Binder replacements against an 8-oxo-dGTP diphosphatase

The surface covered by this 66-residue minibinder is a stretch of strands and loops, with neighbouring helices and the C-terminal tail, on an 8-oxo-dGTP diphosphatase from the Terrabacteria group. All structures and binding effects here are computed from modelled complexes, not measured.

Target sequence: MTEENYAPGQVDVVGAVILANGRVLAARRGASMSLAGYWEFPGGKIELDEDPQAALRREVLEELGCEIEVGPRIETTRHEYSFGTVMFTSFWATIDDGEPIASEHSELRWCTPNELSDLRWAPADLPTVERVRTLLETNST

Starting binder: MTQEEFIAEFTEVANIIREGARRGVPKAEVQAILDVYKAKFRANFSKIDDLLEFLEEILEKRLGKQ

At the outset, the binder's first helix lies over target L19, P113 and L136. Its third helix crosses target E69 to P72 and W92 to T94, and the loop before that helix follows the target's tail. Each mutant is made from, and compared with, the current lead, which is initially the starting binder.

1. Do Q3G and I48Y leave the binder's affinity intact? Result: No, predicted affinity drops sharply. Binder Q3 rests against target P113 and L136 and hydrogen-bonds to the L136 backbone, whereas glycine, with no side chain, only grazes the surface. Y48 meets target L135 more fully than isoleucine does. Either replacement could be responsible, and neither is kept.

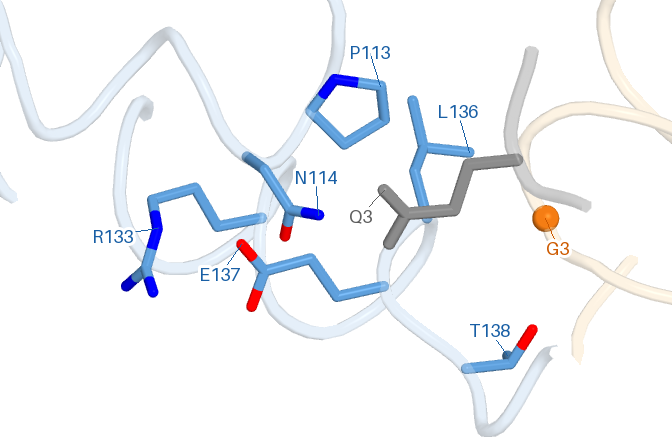
Q3G near target P113, L136 and T138, with the old side chain gray, the new one orange and target residues blue. Dashes in these pictures mark polar contacts in a single prediction; only those that persist from model to model count as bonds in the text.

2. Suppose R18H is introduced into the first helix. What happens to binding? Result: It is predicted to improve. Binder R18 forms salt bridges with target E69 and D96 and hydrogen bonds with T94 and the I95 backbone. The shorter histidine leans against E69 and hydrogen-bonds to D96, while binder K47 gains a salt bridge to target E137. With so much given up locally, the contacts do not clearly explain the gain. This mutant becomes the current lead.

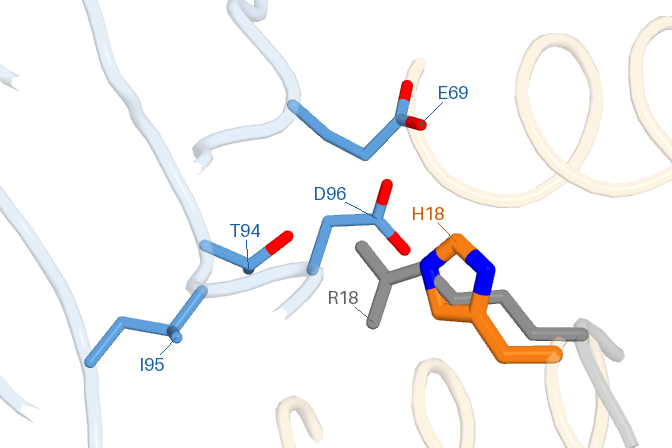
R18H beside target E69, T94, I95 and D96.

3. Do A8S and I48V disrupt association with the target? Result: Yes, modelled association is severely disrupted. Position 8 only skims the target's loop around G22 with either side chain. In the binder's loop, the smaller valine loses isoleucine's light contact with target L135 and L136, and binder K47 and F54 slip off target L135 and W92, respectively. The loop may lose support, though this pair cannot establish that. Both are discarded.

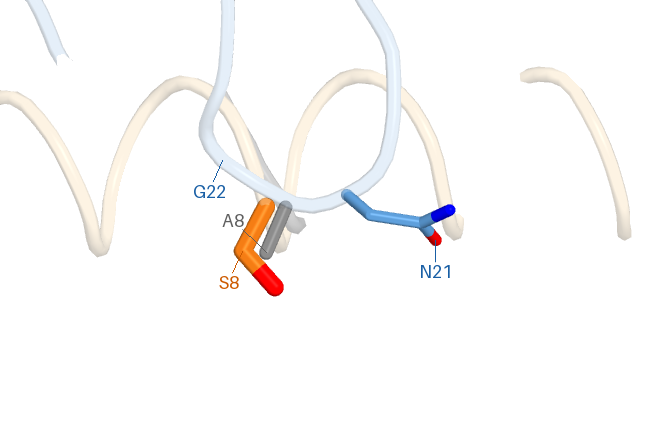
A8S beside target N21 and G22.

4. Do Q3V and F54L damage binding? Result: They do; predicted binding suffers greatly. The mutant cannot be placed reliably on the target, so its contacts are unknown. It gives up the hydrogen-bonding amide of binder Q3 and the ring of F54, which spreads over target E69 to P72, W92 and A93. Either loss might matter, and the current lead stays.

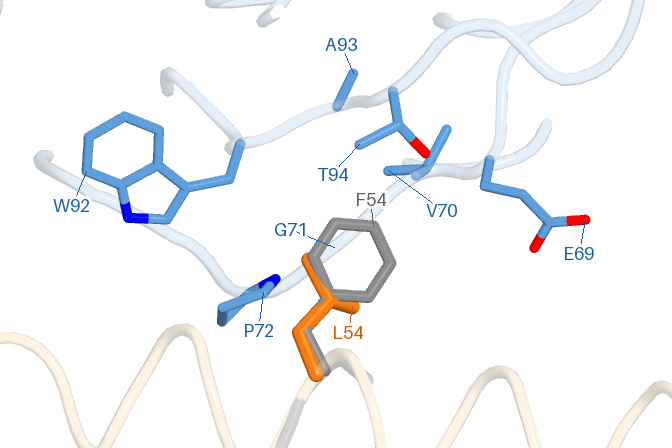
F54L laid onto the earlier design's pose, with target E69 to P72 and W92 to T94.

5. Does affinity survive K47Q and K61Q? Result: No, computed affinity falls steeply. Binder K47 lies along target T134 and L135 and pairs with E137, while binder K61 pairs with target E69. The neutral glutamines lose these salt bridges and make only glancing contact. Lost charge or lost packing could be the cause, and neither replacement is retained.

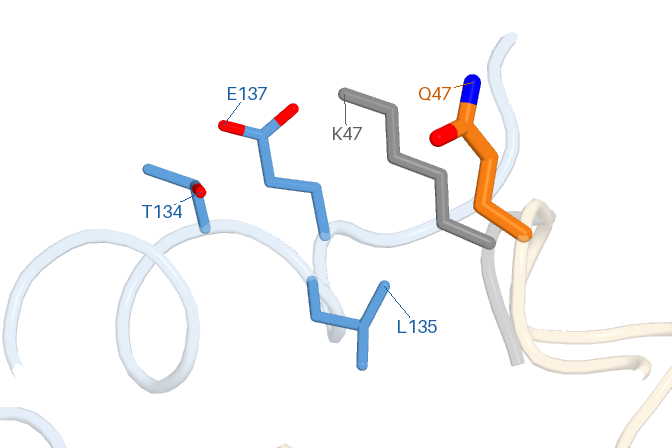
K47Q beside target T134, L135 and E137.

6. What happens if E4Y and F54T are introduced? Result: Binding is predicted to weaken greatly, and no dependable bound arrangement emerges. In the current lead, binder E4 touches target T112 and F54 covers the strands. A small, polar threonine seems a poor substitute for that broad ring, but tyrosine may also contribute. The pair is dropped.

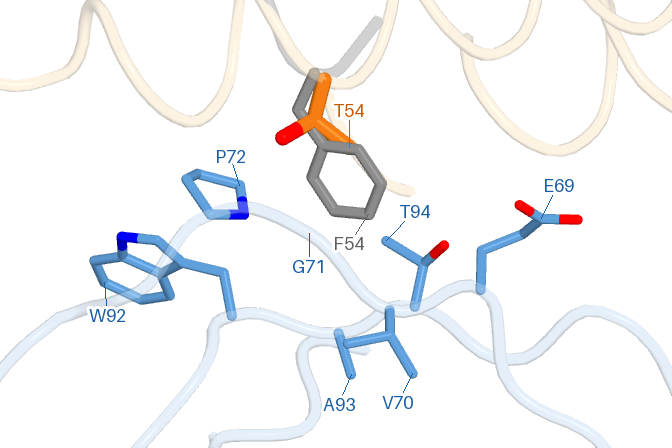
F54T laid onto the earlier design's pose, with target E69 to P72 and W92 to T94.

7. Does E56D disrupt association? Result: Yes, predicted association is strongly disrupted. Neither acid at this third-helix position contacts the target consistently, so local contacts offer no explanation. Elsewhere, binder N44 and F45 lose contacts with target N139 and E137. Aspartate suits helices less well than glutamate, which might unsettle the binder's shape. E56 stays.

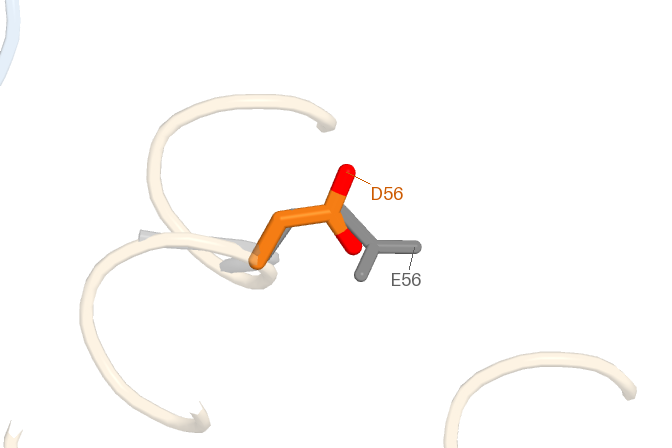
E56D, with no target residue close enough to be drawn.

8. Do A8S and S46P damage binding? Result: They don't; modelled binding is stable. Proline lacks a backbone NH, and the backbone hydrogen bond from binder S46 to target N139 gives way to packing against T138 and N139. S8 again just brushes the target. Its tolerance here points to I48V as the likelier problem in mutant 3. The current lead is unchanged.

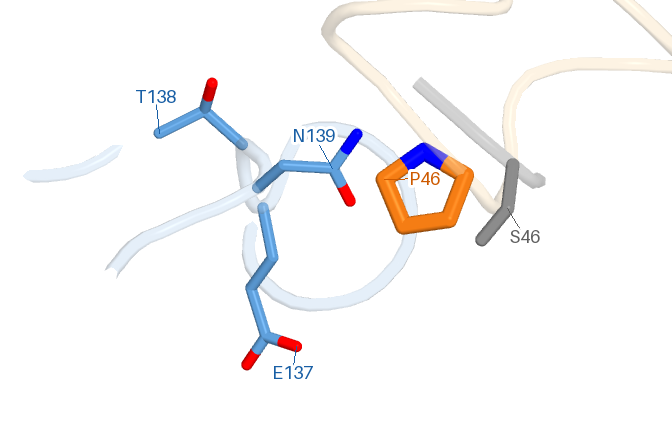
S46P beside target E137, T138 and N139.

9. Do Q3S and H18R leave affinity intact? Result: Predicted affinity actually increases. Binder S3 stays against target P113 but gives up glutamine's contacts with L136. The restored arginine regains its salt bridges to target E69 and D96 and its hydrogen bonds to T94 and I95, and binder F54 recovers contact with target T94. This mutant becomes the current lead. It differs from the start only by Q3S, so serine accounts for the net gain, perhaps by fitting more easily beside the target's tail.

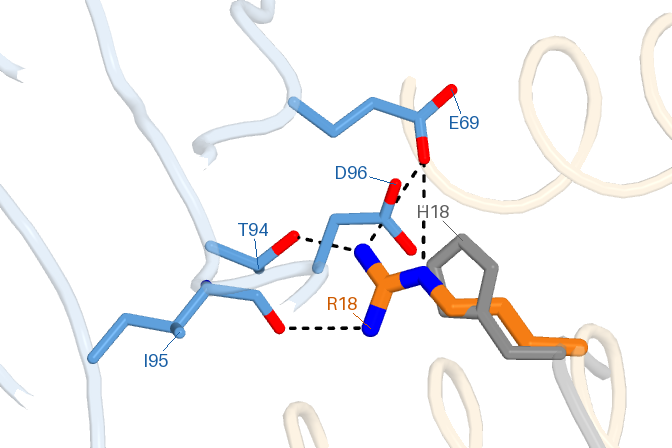
H18R beside target E69, T94, I95 and D96.

10. Suppose L51F is introduced. How does binding respond? Result: It is expected to weaken markedly. Binder L51, in the third helix, sits against target W92, and phenylalanine also reaches L19 and L136. Yet binder M1 and N44 lose backbone hydrogen bonds to target T138, and I7 leaves target R23. The ring may be too bulky, displacing neighbouring parts of the interface. Leucine stays.

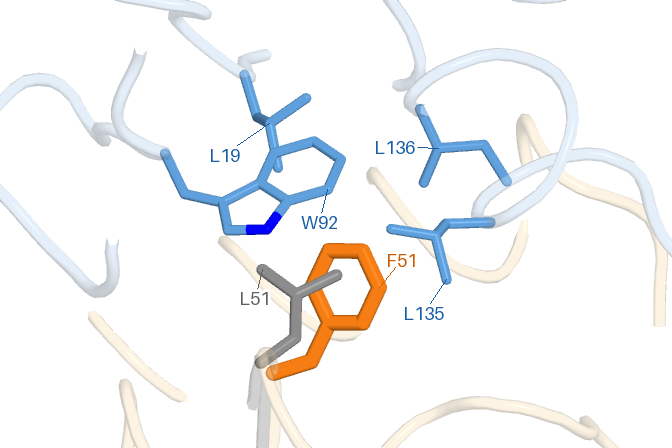
L51F among target L19, W92, L135 and L136.

11. Do D50Y and L51S disrupt association? Result: Yes, computed association is badly disrupted. Binder D50 rests against target P72, while tyrosine makes only faint contact with P72 and W92. Serine at 51 loses leucine's hold on W92 altogether. Uncovering that hydrophobic surface is a plausible cause, although the replacements are not separated. Neither is kept.

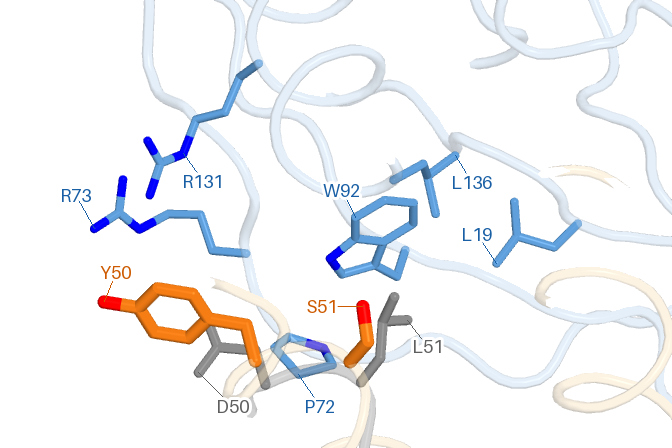
D50Y and L51S near target L19, P72, W92 and L136.

12. Does K47L damage binding? Result: It doesn't; predicted binding holds steady. Leucine keeps lysine's contact with target T134 and L135 but cannot form the salt bridge to E137. Since glutamine loses both in mutant 5, nonpolar contact may matter more here than charge, though K61Q could also explain that earlier drop. The current lead keeps K47.

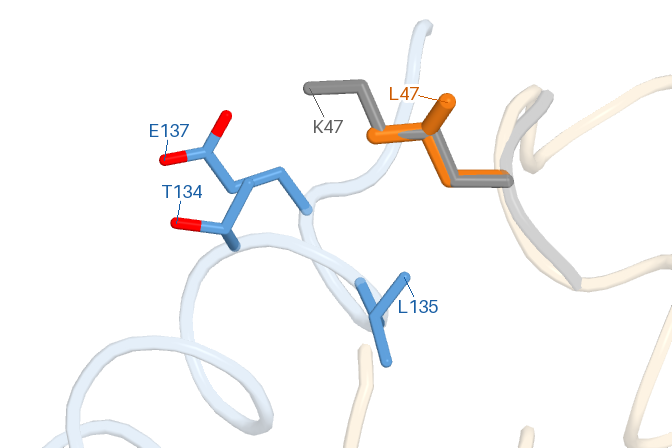
K47L beside target T134, L135 and E137.

13. Does D50H leave affinity intact? Result: Yes, modelled affinity is about the same. Histidine keeps aspartate's contact with target P72, reaches W92 and L135, and hydrogen-bonds to W92. Meanwhile, binder F54 loses contact with target W92, A93 and T94, so gains and losses may cancel. D50 is retained.

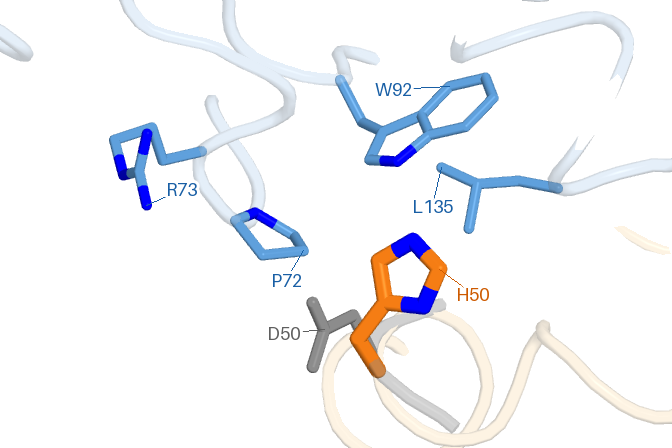
D50H among target P72, R73, W92 and L135.

14. What becomes of binding with I7L and F45T? Result: It is predicted to weaken substantially. Binder L7 touches the same target residues as isoleucine: L19, G22, R23, P113 and L136. In the loop, threonine stays by target T138 and hydrogen-bonds to the E137 backbone, but loses phenylalanine's cover of L136. That makes F45T the more obvious suspect, without clearing I7L. Both are set aside.

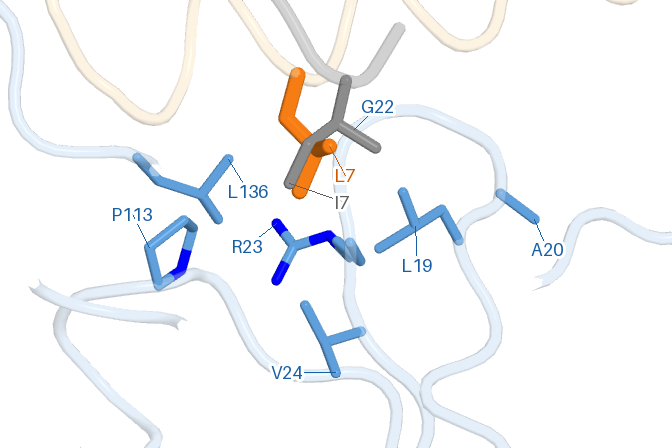
I7L among target L19, G22, R23, P113 and L136.

15. Does F54L alone disrupt association? Result: Yes, predicted association is weakened. Phenylalanine spans target E69 to P72 and W92 to T94, whereas leucine keeps only G71. A flat ring can lie close to the backbone at a glycine and still reach the next strand, which a smaller, branched side chain apparently cannot. F54 stays.

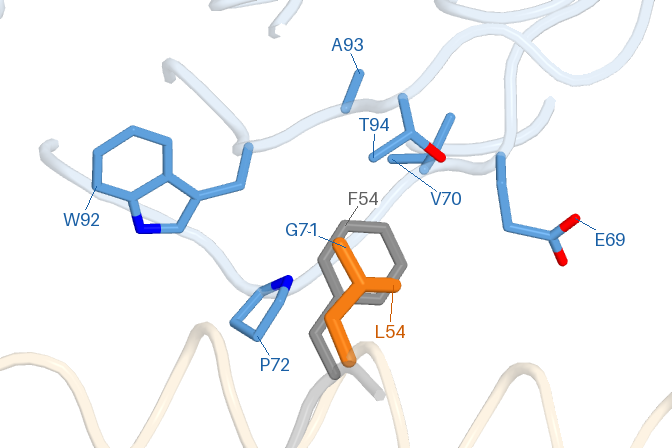
F54L over target E69 to P72 and W92 to T94.

16. Does F54Y damage binding? Result: It doesn't; computed binding is stable. Tyrosine preserves the ring's whole footprint and adds hydrogen bonds to the backbones of target E69 and T94 and to the T94 side chain. These bring no clear benefit, perhaps because the hydroxyl must shed water to make them. The current lead keeps phenylalanine.

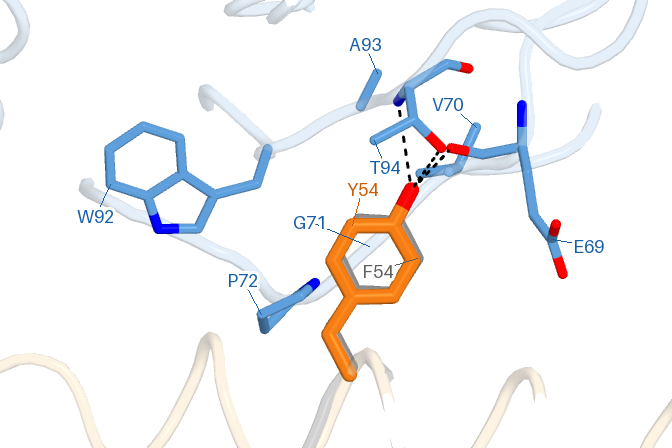
F54Y over target E69 to P72 and W92 to T94.

17. Does A8V leave affinity intact? Result: Yes, predicted affinity is essentially unchanged. Like alanine, valine only skirts target N21 and G22, although binder I7 loses contact with target L136. Together with the tolerated serine, this suggests that position 8 is peripheral. A8 remains.

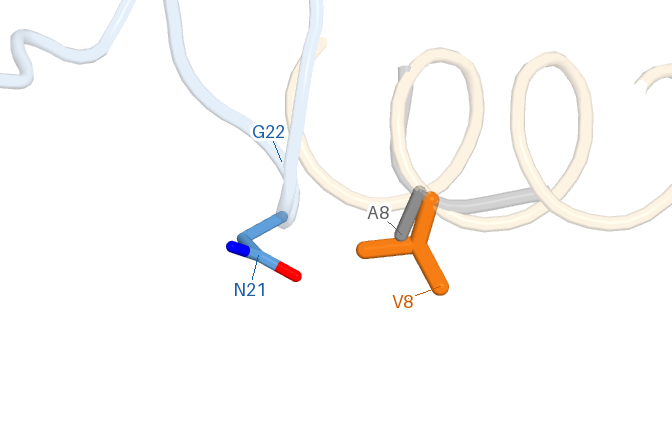
A8V beside target N21 and G22.

18. Suppose L51Y is introduced. What happens to binding? Result: It is expected to weaken sharply. Tyrosine extends leucine's contact with target W92 to L135 and L136, but binder S3 leaves target P113, and binder M1 and N44 again lose their hydrogen bonds to target T138. The parallel with L51F supports crowding as the cause. The replacement is dropped.

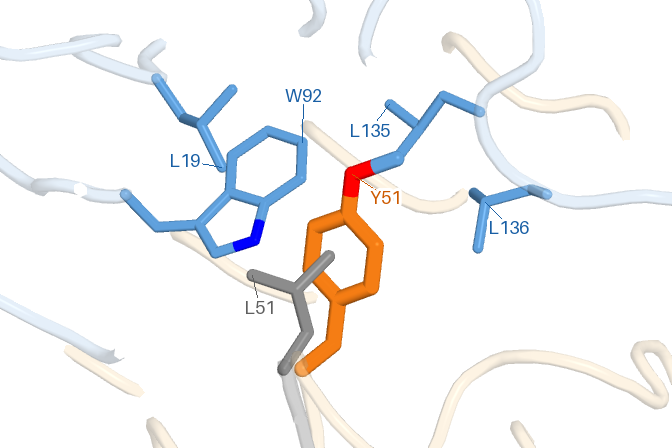
L51Y among target L19, W92, L135 and L136.

19. Do F6M and I48L disrupt association? Result: No, modelled association is largely unaffected. Methionine meets target L136 more lightly than binder F6 does, and L48 brushes target L135 and L136 much as isoleucine does. Both remain hydrophobic and fairly close in size to the originals, which may explain the tolerance. The current lead stands.

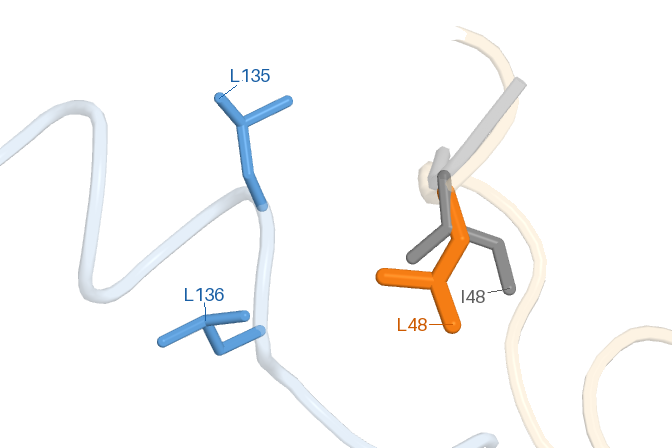
I48L beside target L135 and L136.

The best design overall is mutant 9, the starting binder with Q3S. Its modelled interface is confident, and it is predicted to bind better than the start.

Final binder: MTSEEFIAEFTEVANIIREGARRGVPKAEVQAILDVYKAKFRANFSKIDDLLEFLEEILEKRLGKQ

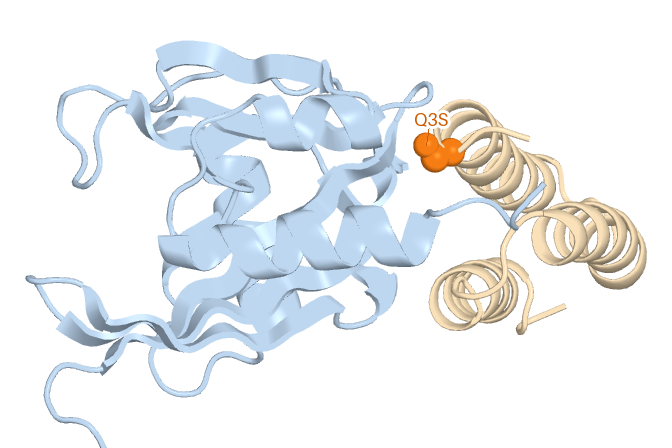
The whole final complex, with the target pale blue, the binder pale orange and the side chain that differs from the start as orange spheres.

The predictions favor a binder that covers this target's nonpolar patches with side chains of the appropriate size. Position 54 needs an aromatic ring, phenylalanine or tyrosine, across target G71, P72 and W92 to T94. Position 51 is best left as leucine against target W92. Binder I7 and F45 cover the region around target L136 and are worth keeping, though they are only tested together. Serine is favored over glutamine at 3, and isoleucine or leucine suits 48.

At the acidic edge, binder R18, K61 and R62 pair with target E69 or D96. However, histidine also serves at 18, and the other charges are not individually tested. Positions 8, 46, 47 and 50 allow some variation, with lysine or leucine at 47 both maintaining contact with target T134 and L135.

The predictions argue against aromatic bulk at 51, smaller side chains at 54, aspartate at 56 and, less certainly, valine at 48. They also discourage adding contacts at one position at the expense of those the binder already makes with the target's tail.